User: I have a target and a nanobody design to learn from. The target is a helix-turn-helix domain protein from an uncultured Caudovirales phage, perhaps one domain of a longer chain.
Target sequence: MLIKVRGVTYPSVKAAAEALEVKTDAIYSALNRGNMDTVGMGKSQPRPVDLDGVVFPSIRSASLALGFGRTYLSKVLSRESAHGLKKVREAVEVYKEKNKCTT
Starting nanobody: QVQLVESGGGLVQPRGSLRLSCAASGFTSSILVMSWYRQAPGKEREMVSTIWLKRGTINYSDSVKGRFTISRDNAKNTVYLHMNSLKPEDTAVYYCNAVTNHYWPWGQGTQVTVSS

The two are predicted to dock like this:
Amino acid sequence: MLIKVRGVTYPSVKAAAEALEVKTDAIYSALNRGNMDTVGMGKSQPRPVDLDGVVFPSIRSASLALGFGRTYLSKVLSRESAHGLKKVREAVEVYKEKNKCTT
Amino acid sequence: QVQLVESGGGLVQPRGSLRLSCAASGFTSSILVMSWYRQAPGKEREMVSTIWLKRGTINYSDSVKGRFTISRDNAKNTVYLHMNSLKPEDTAVYYCNAVTNHYWPWGQGTQVTVSS
Repeated sequence: MLIKVRGVTYPSVKAAAEALEVKTDAIYSALNRGNMDTVGMGKSQPRPVDLDGVVFPSIRSASLALGFGRTYLSKVLSRESAHGLKKVREAVEVYKEKNKCTT
Repeated sequence: QVQLVESGGGLVQPRGSLRLSCAASGFTSSILVMSWYRQAPGKEREMVSTIWLKRGTINYSDSVKGRFTISRDNAKNTVYLHMNSLKPEDTAVYYCNAVTNHYWPWGQGTQVTVSS
């Protein structure tokens, strides 16, 4: 079951809960309410990132979800790595194919 | 938020020239990279050129090296793609893209058609 939270698509309730650092109960409760917008937006949450239409709770979570180390994405941007940016864009495209939602 | 608007596309003869513009507005100080991509019918979107705004580092795809030049107007938050020696193979929708630490907005695209 695909879970969409603030524009980010997760492959399962478990995946969404892990990425947003909440229990699966919170995902199910939000689904029942029909509003996913505030899931995982507790105190001290990092600023979300939107990578080519795919939104992650943080730059670190985006880096991990795309199959890299926790700091990879931030280092690609700070080091101005053209090669790294290409790899990240390719990973985003792979991620979108695996997590395609019906829109 | 950052908005991108492309312009300058059109119909041009082979070996002709065209200049595309990408005007950025909104929170433009957050932009780290501006890029041109293109997508021809039935093909995947591909990188054409990238400019890293802090150091001015420029990259081109092999298919456009020596023919296309990316440049920017620092005062106007505008990036240009100067396309010379155009070929029918360059026919595509050209998209502007920006990269920030938080999101990667795309423009709407501008059509470039190179006809014989």
What kind of surface does the nanobody face?

Model: Helix-turn-helix proteins are mostly helical and often bind DNA. Here the nanobody faces a mixed patch: a strand and loop around target R47, D50, L51 and D52, and helical residues including L77, A82, L85, V88 and R89, with E80 in a loop between. So there is a greasy strip with charges at its edges. Everything below is computed, structures and outcomes alike: the binding is predicted from how a model scores each interface, not measured.

User: And how does the starting design sit on it?

Model: Counting residues straight along each chain, binder W52 in CDR2 covers target E80, S81, A82 and L85, with K54 and R55 also at E80. In CDR1, L32 meets L77 and V33 meets L85. In CDR3, N97 hydrogen-bonds to R89, H102 lies against R47, and W104 spans L51, D52, V88, R89 and V92. H102 and W104 also pair backbone to backbone with D50. Framework residues Y37 and W106 hydrogen-bond to R89 and D52. This design is the first template.

User: Take Y103F in CDR3. What does the tyrosine do, and what follows?

Model: Binder Y103 rests against target D50. The variant scores level with the template, which stays unchanged. F103 keeps the same contact. The lost hydroxyl had no hydrogen bond in the model, which probably explains why its removal matters so little.

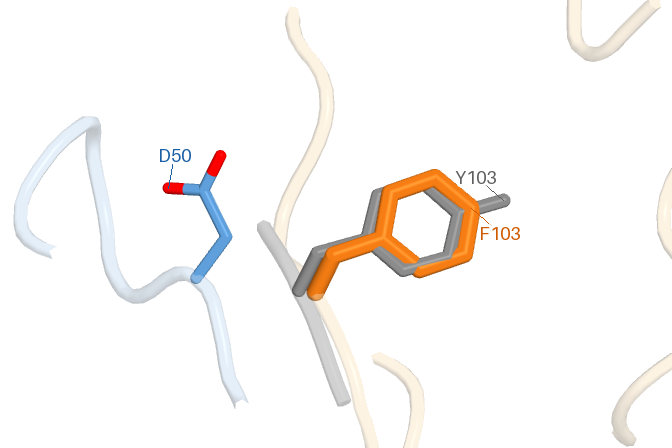
Y103F beside target D50, with the old side chain in gray, the new one in orange and the target in blue. Only one of the repeated predictions is pictured each time, with dashes for its possible hydrogen bonds; only those that persist from model to model count as bonds in the text.

User: Next, W52I in CDR2 together with H102D in CDR3?

Model: W52 is the broad ring over E80, S81, A82 and L85, while H102 touches R47 and pairs with D50 through its backbone. This variant scores below the template, so neither substitution is kept. The model doesn't place either new side chain reliably, so the contacts can't explain the drop, and the two changes can't be separated.

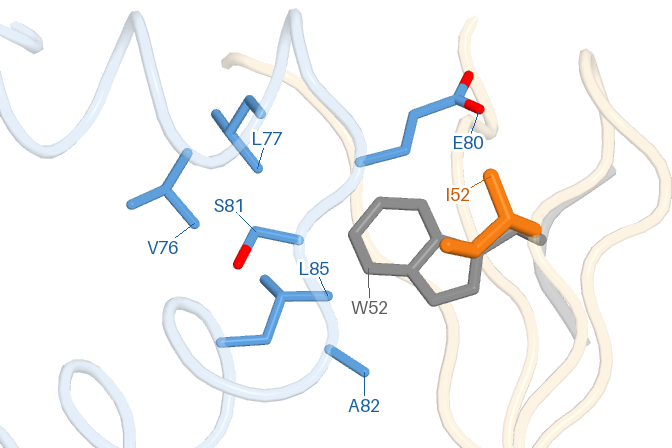
W52I near target residues V76, L77, E80, S81, A82 and L85.

User: What about R55K in CDR2 with Y103H in CDR3?

Model: R55 sits against E80 and Y103 against D50. The score comes out level with the template, which carries on as before. K55 still lies on E80 and adds a hydrogen bond from its backbone; H103 stays on D50. Lysine keeps arginine's positive charge beside the acidic E80, a likely reason that this exchange is tolerated.

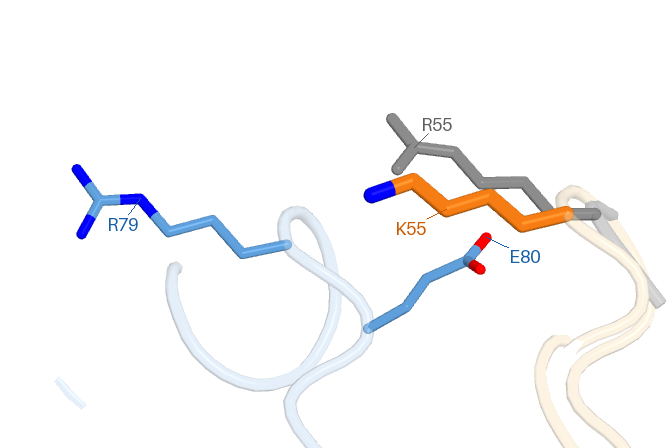
R55K near target residues R79 and E80.

User: Y103 again, this time as Y103D?

Model: The tyrosine's one contact is D50, so this puts an acid beside an acid. Even so, the variant scores level, and the template is unchanged. D103 remains against D50. Like charges would be expected to repel, but no penalty shows, perhaps because this side chain contributes little to the predicted binding.

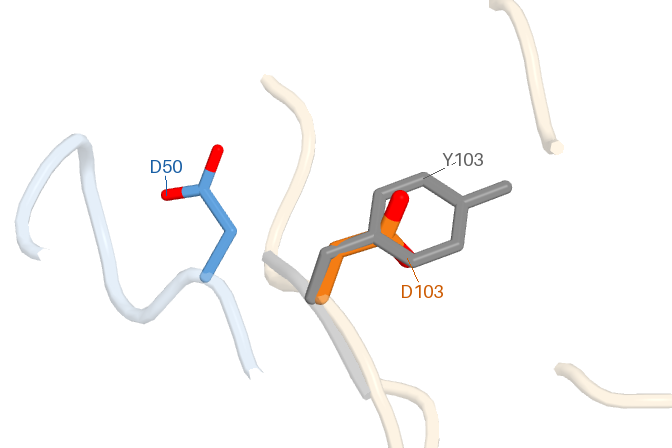
Y103D beside target D50.

User: Now K54L in CDR2 and T100W in CDR3?

Model: K54 lies against E80, and T100 just grazes L77. Together the substitutions score below the template and are dropped. Neither new residue has a dependable position in the model. Leucine can't offer E80 a positive charge, which may contribute, but T100W changes at the same time and the blame can't be assigned.

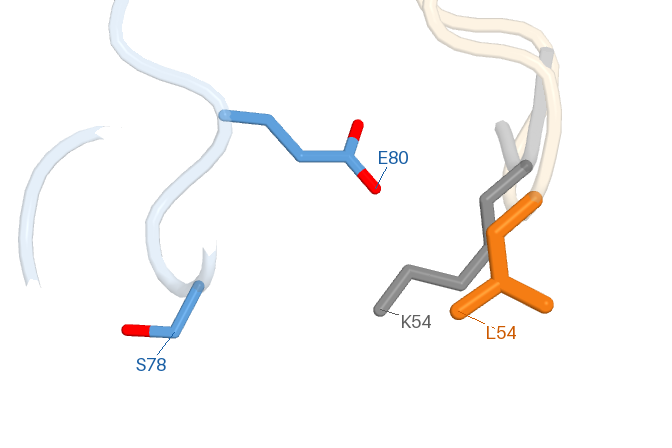
K54L near target residues S78 and E80.

User: And Y103A, which removes the ring altogether?

Model: That strips away most of the side chain resting on D50. The variant scores level with the template, which again stays put. A103 only brushes D50, while W104 picks up a contact with L73. With phenylalanine, aspartate and alanine each level when tried alone, the side chain at 103 seems to matter little here.

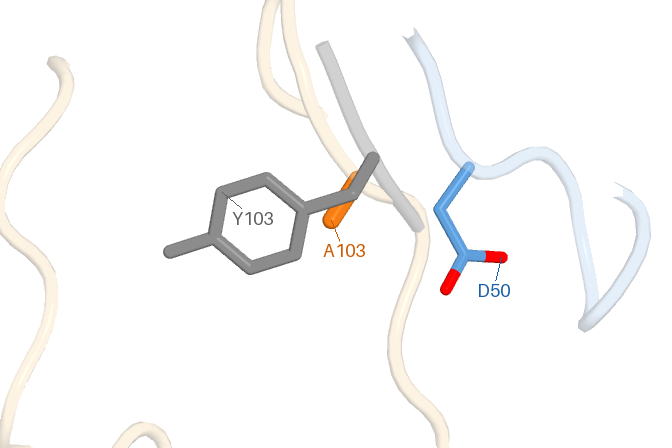
Y103A beside target D50.

User: Then L53S in CDR2 with H102Y in CDR3. What were those residues doing?

Model: L53 has no lasting contact with the target. H102 lies on R47, and its backbone pairs with D50. The variant scores above the template, so S53 and Y102 are both carried forward. Y102 repeats the histidine's contacts and S53 touches E80 only lightly, but the backbones of K54 and R55 now hydrogen-bond to E80, while Y103 leaves D50. The small, polar serine may suit this edge better than leucine, though the pair doesn't show which substitution earns the gain.

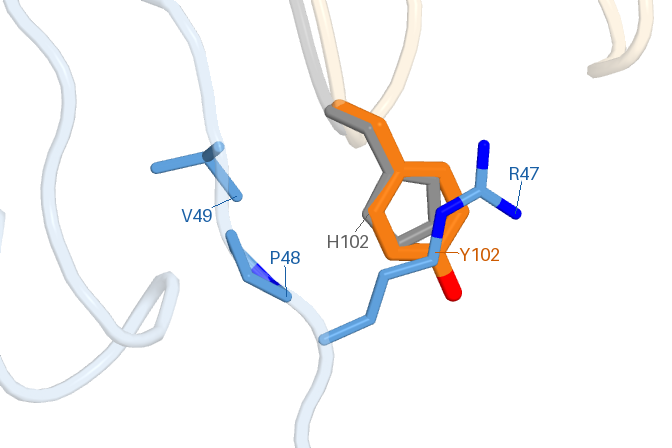
H102Y near target residues R47, P48 and V49.

User: With those two in the template, what about S29D in CDR1 and N101R in CDR3?

Model: S29 just reaches R47, and N101 has only light contact with V49, I59 and L77. This variant also scores above the template, and D29 and R101 join it. D29 forms a salt bridge with R47. R101 lies along I59 and hydrogen-bonds to S74, while W104 gives up its contact with R89. A negative charge facing R47 is a plausible source of the gain, but R101 arrives in the same step and may share the credit.

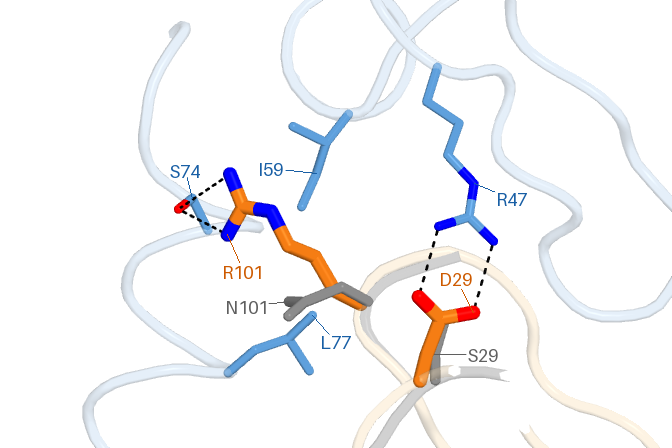
S29D and N101R near target residues R47, I59, S74 and L77.

User: D29G would test one of those by itself. What happens?

Model: It removes the side chain that makes the salt bridge with R47. The variant scores below the template, so D29 stays. G29 has no stable contact with the target, and R101 also loses its hydrogen bond to S74, although W104 gains L73. The likeliest reading is that the lost charge pairing with R47 costs predicted binding.

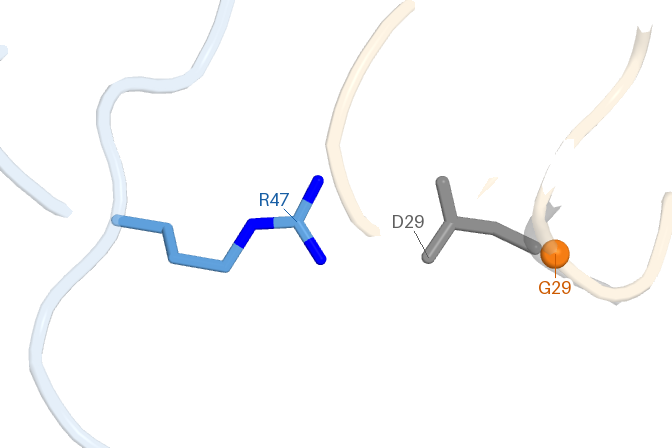
D29G near target R47.

User: And Y102V, back in CDR3?

Model: Y102 covers R47 with its ring and pairs with D50 through its backbone. Valine there scores below the template, and Y102 is retained. V102 keeps the backbone pairing but loses R47, and R101 comes away from I59. Valine is smaller and has no ring, so it probably covers too little of the arginine.

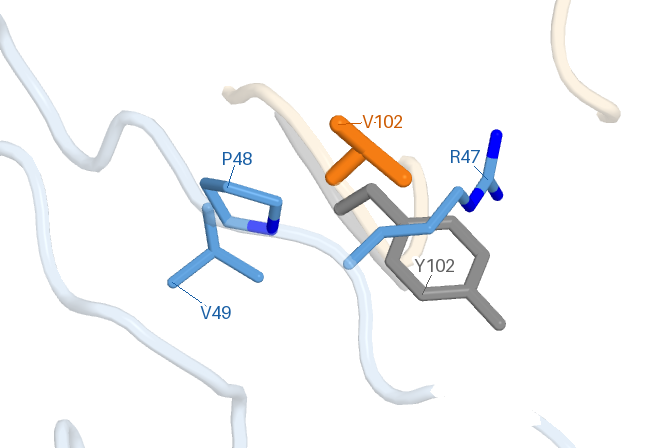
Y102V near target residues R47, P48 and V49.

User: W52A shrinks the big CDR2 ring. What does the tryptophan hold, and what does alanine do?

Model: W52 still spans E80, S81, A82 and L85. The variant scores above the template, and A52 is carried forward. A52 itself touches only E80, and R55 loses its salt bridge and backbone hydrogen bond there. In exchange, L32 and V33 move against E80, and V33 also meets L85. The smaller side chain may make room for CDR1 to settle in. The earlier W52I doesn't contradict this, since it came with H102D on a different template.

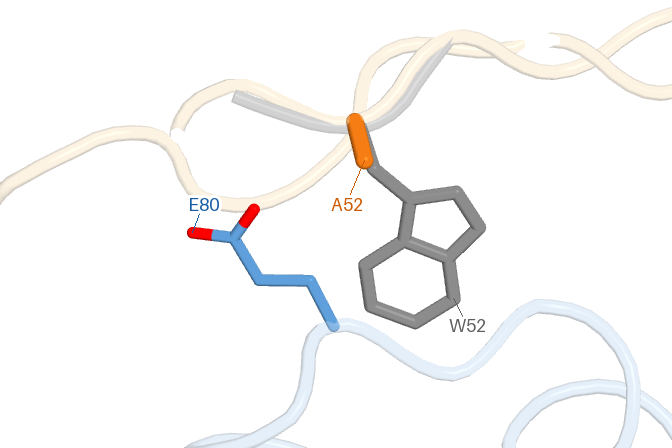
W52A near target E80, with the old binder laid onto the new pose.

User: V33 now has more to do. What about V33A?

Model: V33 sits in CDR1 against E80 and L85. Cutting it to alanine scores far below the template, so V33 remains. A33 only skims L85. Contacts elsewhere go too: L32 with E80, the K54 side chain's hydrogen bond to the backbone of S78, and W106 with R89. Alanine is probably too small to fill the space beside L85.

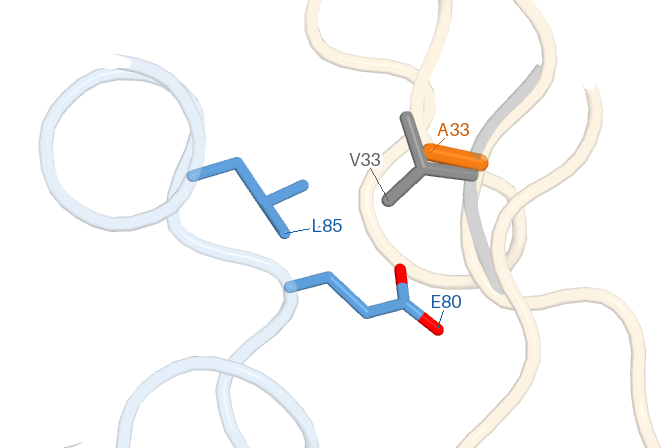
V33A near target residues E80 and L85.

User: L32H in CDR1 with Y102W in CDR3?

Model: L32 touches L77 and E80; Y102 lies on R47 and I59, with its backbone paired to D50. The score is level with the template, which doesn't change. H32 gives up L77 but hydrogen-bonds to E80. W102 stays on R47, trades I59 for V49 and keeps the backbone pairing. Tryptophan is also a large aromatic, which may be why R47 remains covered, though a gain and a loss could be cancelling between the two positions.

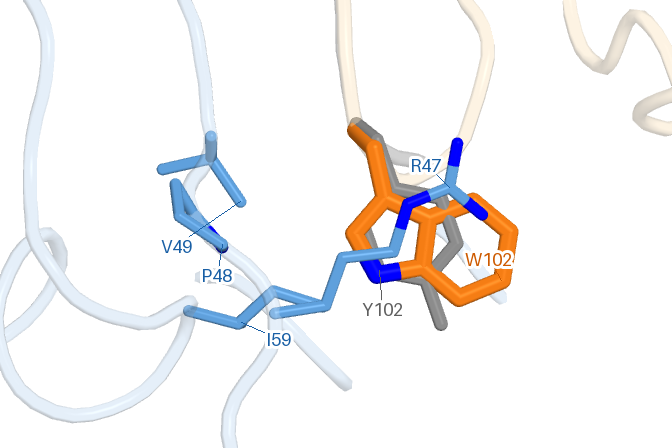
Y102W near target residues R47, P48, V49 and I59.

User: V33D in CDR1 together with Y103A in CDR3?

Model: V33 bridges E80 and L85, while Y103 now only skirts R47 and D50. This variant scores far below the template and is set aside. D33 keeps L85 but loses E80, A52 also leaves E80, N59 leaves A82, and K54 loses its bond to S78. R101 gains a hydrogen bond to S78. Y103A alone was level on an earlier template, so suspicion falls on V33D, whose negative charge would sit poorly near E80.

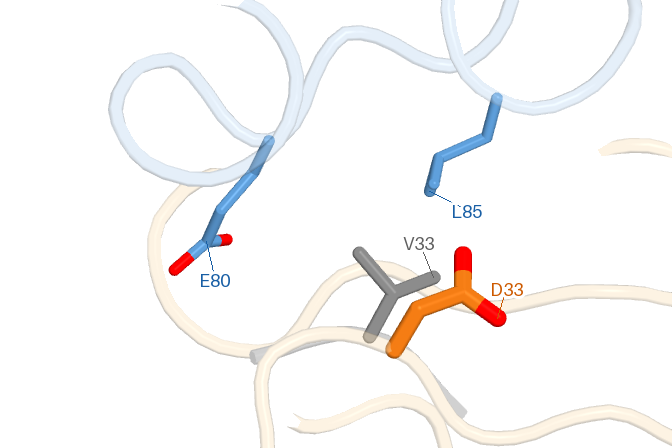
V33D near target residues E80 and L85.

User: T50H in CDR2 with Y103F in CDR3?

Model: T50 grazes A82, and Y103 has its light contacts with R47 and D50. The pair scores below the template, so both original residues stay. H50 lies more firmly on A82, and F103 still brushes D50. Y103F was level by itself earlier, which points toward T50H without proving it. The contacts don't explain the drop.

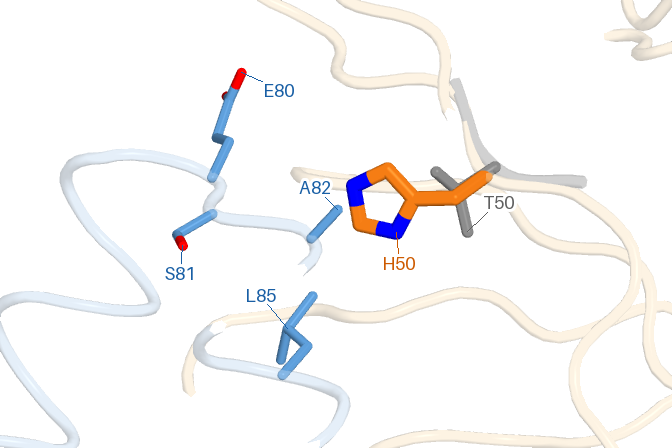
T50H near target residues E80, S81, A82 and L85.

User: N97H and R101L, both in CDR3?

Model: N97 hydrogen-bonds to R89; R101 lies on I59 and hydrogen-bonds to S74. Together the substitutions score far below the template, and neither is kept. H97 still bonds to R89. L101 touches I59 and L77 but can't hydrogen-bond to S74 through its side chain, a possible part of the cost. W104 also shifts onto L73 and L77 and leaves D52, and W106 leaves R89. The two substitutions remain entangled.

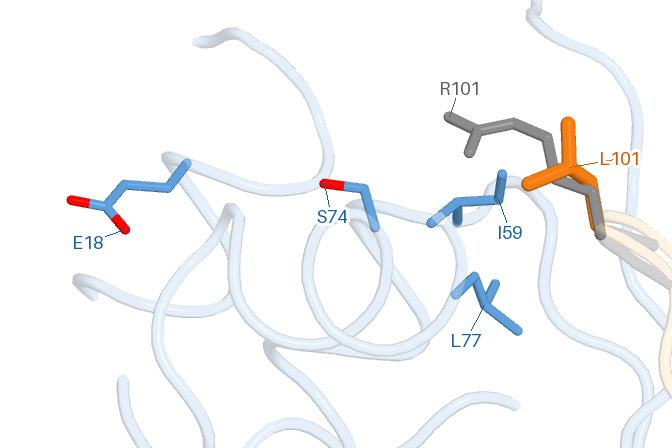
R101L near target residues E18, I59, S74 and L77.

User: D29N with V33Y, both in CDR1?

Model: D29 holds its salt bridge with R47, and V33 rests on E80 and L85. The variant scores far below the template, which stands. N29 makes a hydrogen bond to R47 in place of the salt bridge. Y33 gains contacts, including hydrogen bonds to the backbone of E80 and S81, yet L32 and S53 lose theirs with E80. Added contacts clearly don't guarantee a better score; tyrosine may simply be too bulky here, but D29N could contribute.

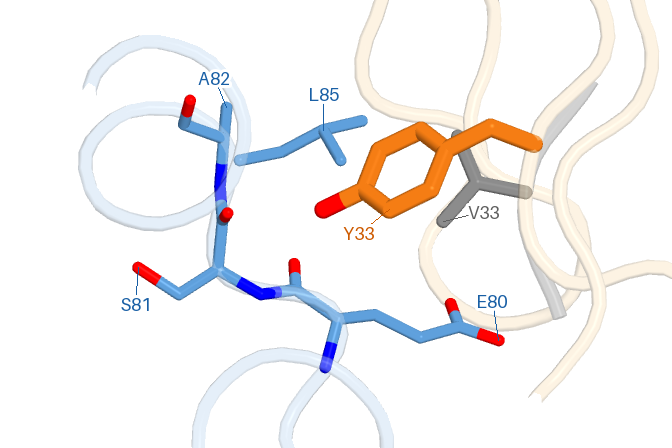
V33Y near target residues E80, S81, A82 and L85.

User: And V99I in CDR3?

Model: V99 lies against L85. Isoleucine scores level with the template, so V99 stays. I99 keeps L85, as expected from two similar greasy side chains. Contacts from A52, K54 and N59 to E80, S78 and A82 disappear, with no visible effect on the score.

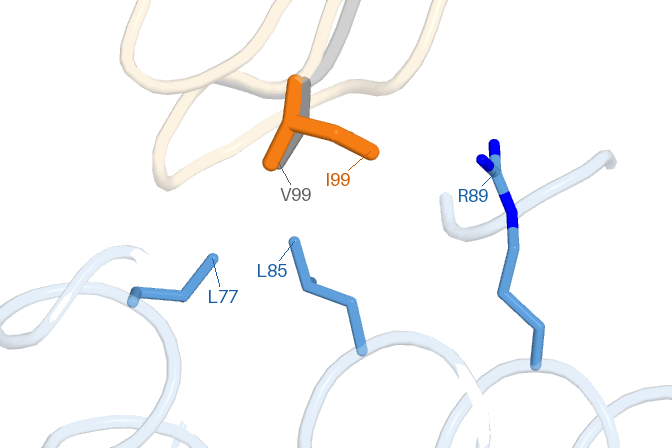
V99I near target residues L77, L85 and R89.

User: Which design comes out on top, then?

Model: The template after W52A is the overall best. It carries S29D, W52A, L53S, N101R and H102Y, scores far above the starting design, and has a confidently predicted interface.
Final nanobody: QVQLVESGGGLVQPRGSLRLSCAASGFTDSILVMSWYRQAPGKEREMVSTIASKRGTINYSDSVKGRFTISRDNAKNTVYLHMNSLKPEDTAVYYCNAVTRYYWPWGQGTQVTVSS

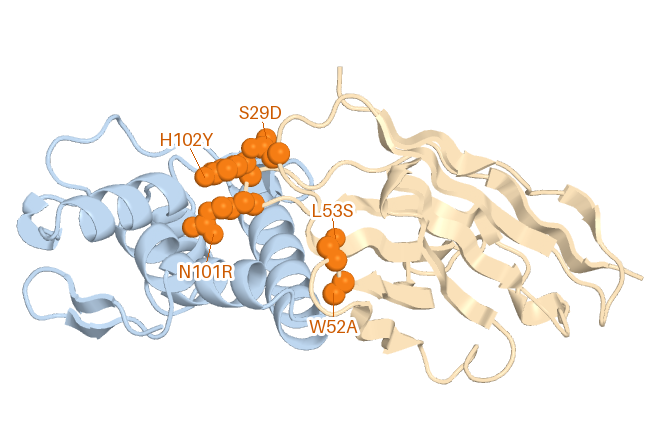
The whole final complex, with the target in pale blue, the binder in pale orange and the side chains that differ from the start as orange spheres.

User: What does this target want from a binder?

Model: The predictions favor a compact, greasy centre with matched charges around it. Position 33 is the most sensitive: valine suits E80 and L85, while alanine alone scores far below, and aspartate and tyrosine do too in paired variants. Small alanine at 52 works in the final setting, apparently by giving CDR1 room.

At the edges, position 29 favors a negative charge for target R47, since glycine alone scores below. Position 102 favors a large aromatic over that same arginine: valine falls short, while tryptophan holds level alongside L32H. Arginine at 101, reaching I59 and S74, looks useful, but it was only ever changed in company. The same caution applies to serine at 53 and lysine at 54, which both meet E80.

N97, W104, Y37 and W106 supply further contacts with R89 and the D50 to D52 stretch; only N97 was varied, and not alone, so keeping them is the cautious choice. Position 99 accepts valine or isoleucine, and 103 accepts almost anything, making it a poor place to look for gains. Above all, avoid an acid near E80, losing the charge that faces R47, and judging a substitution by its number of contacts.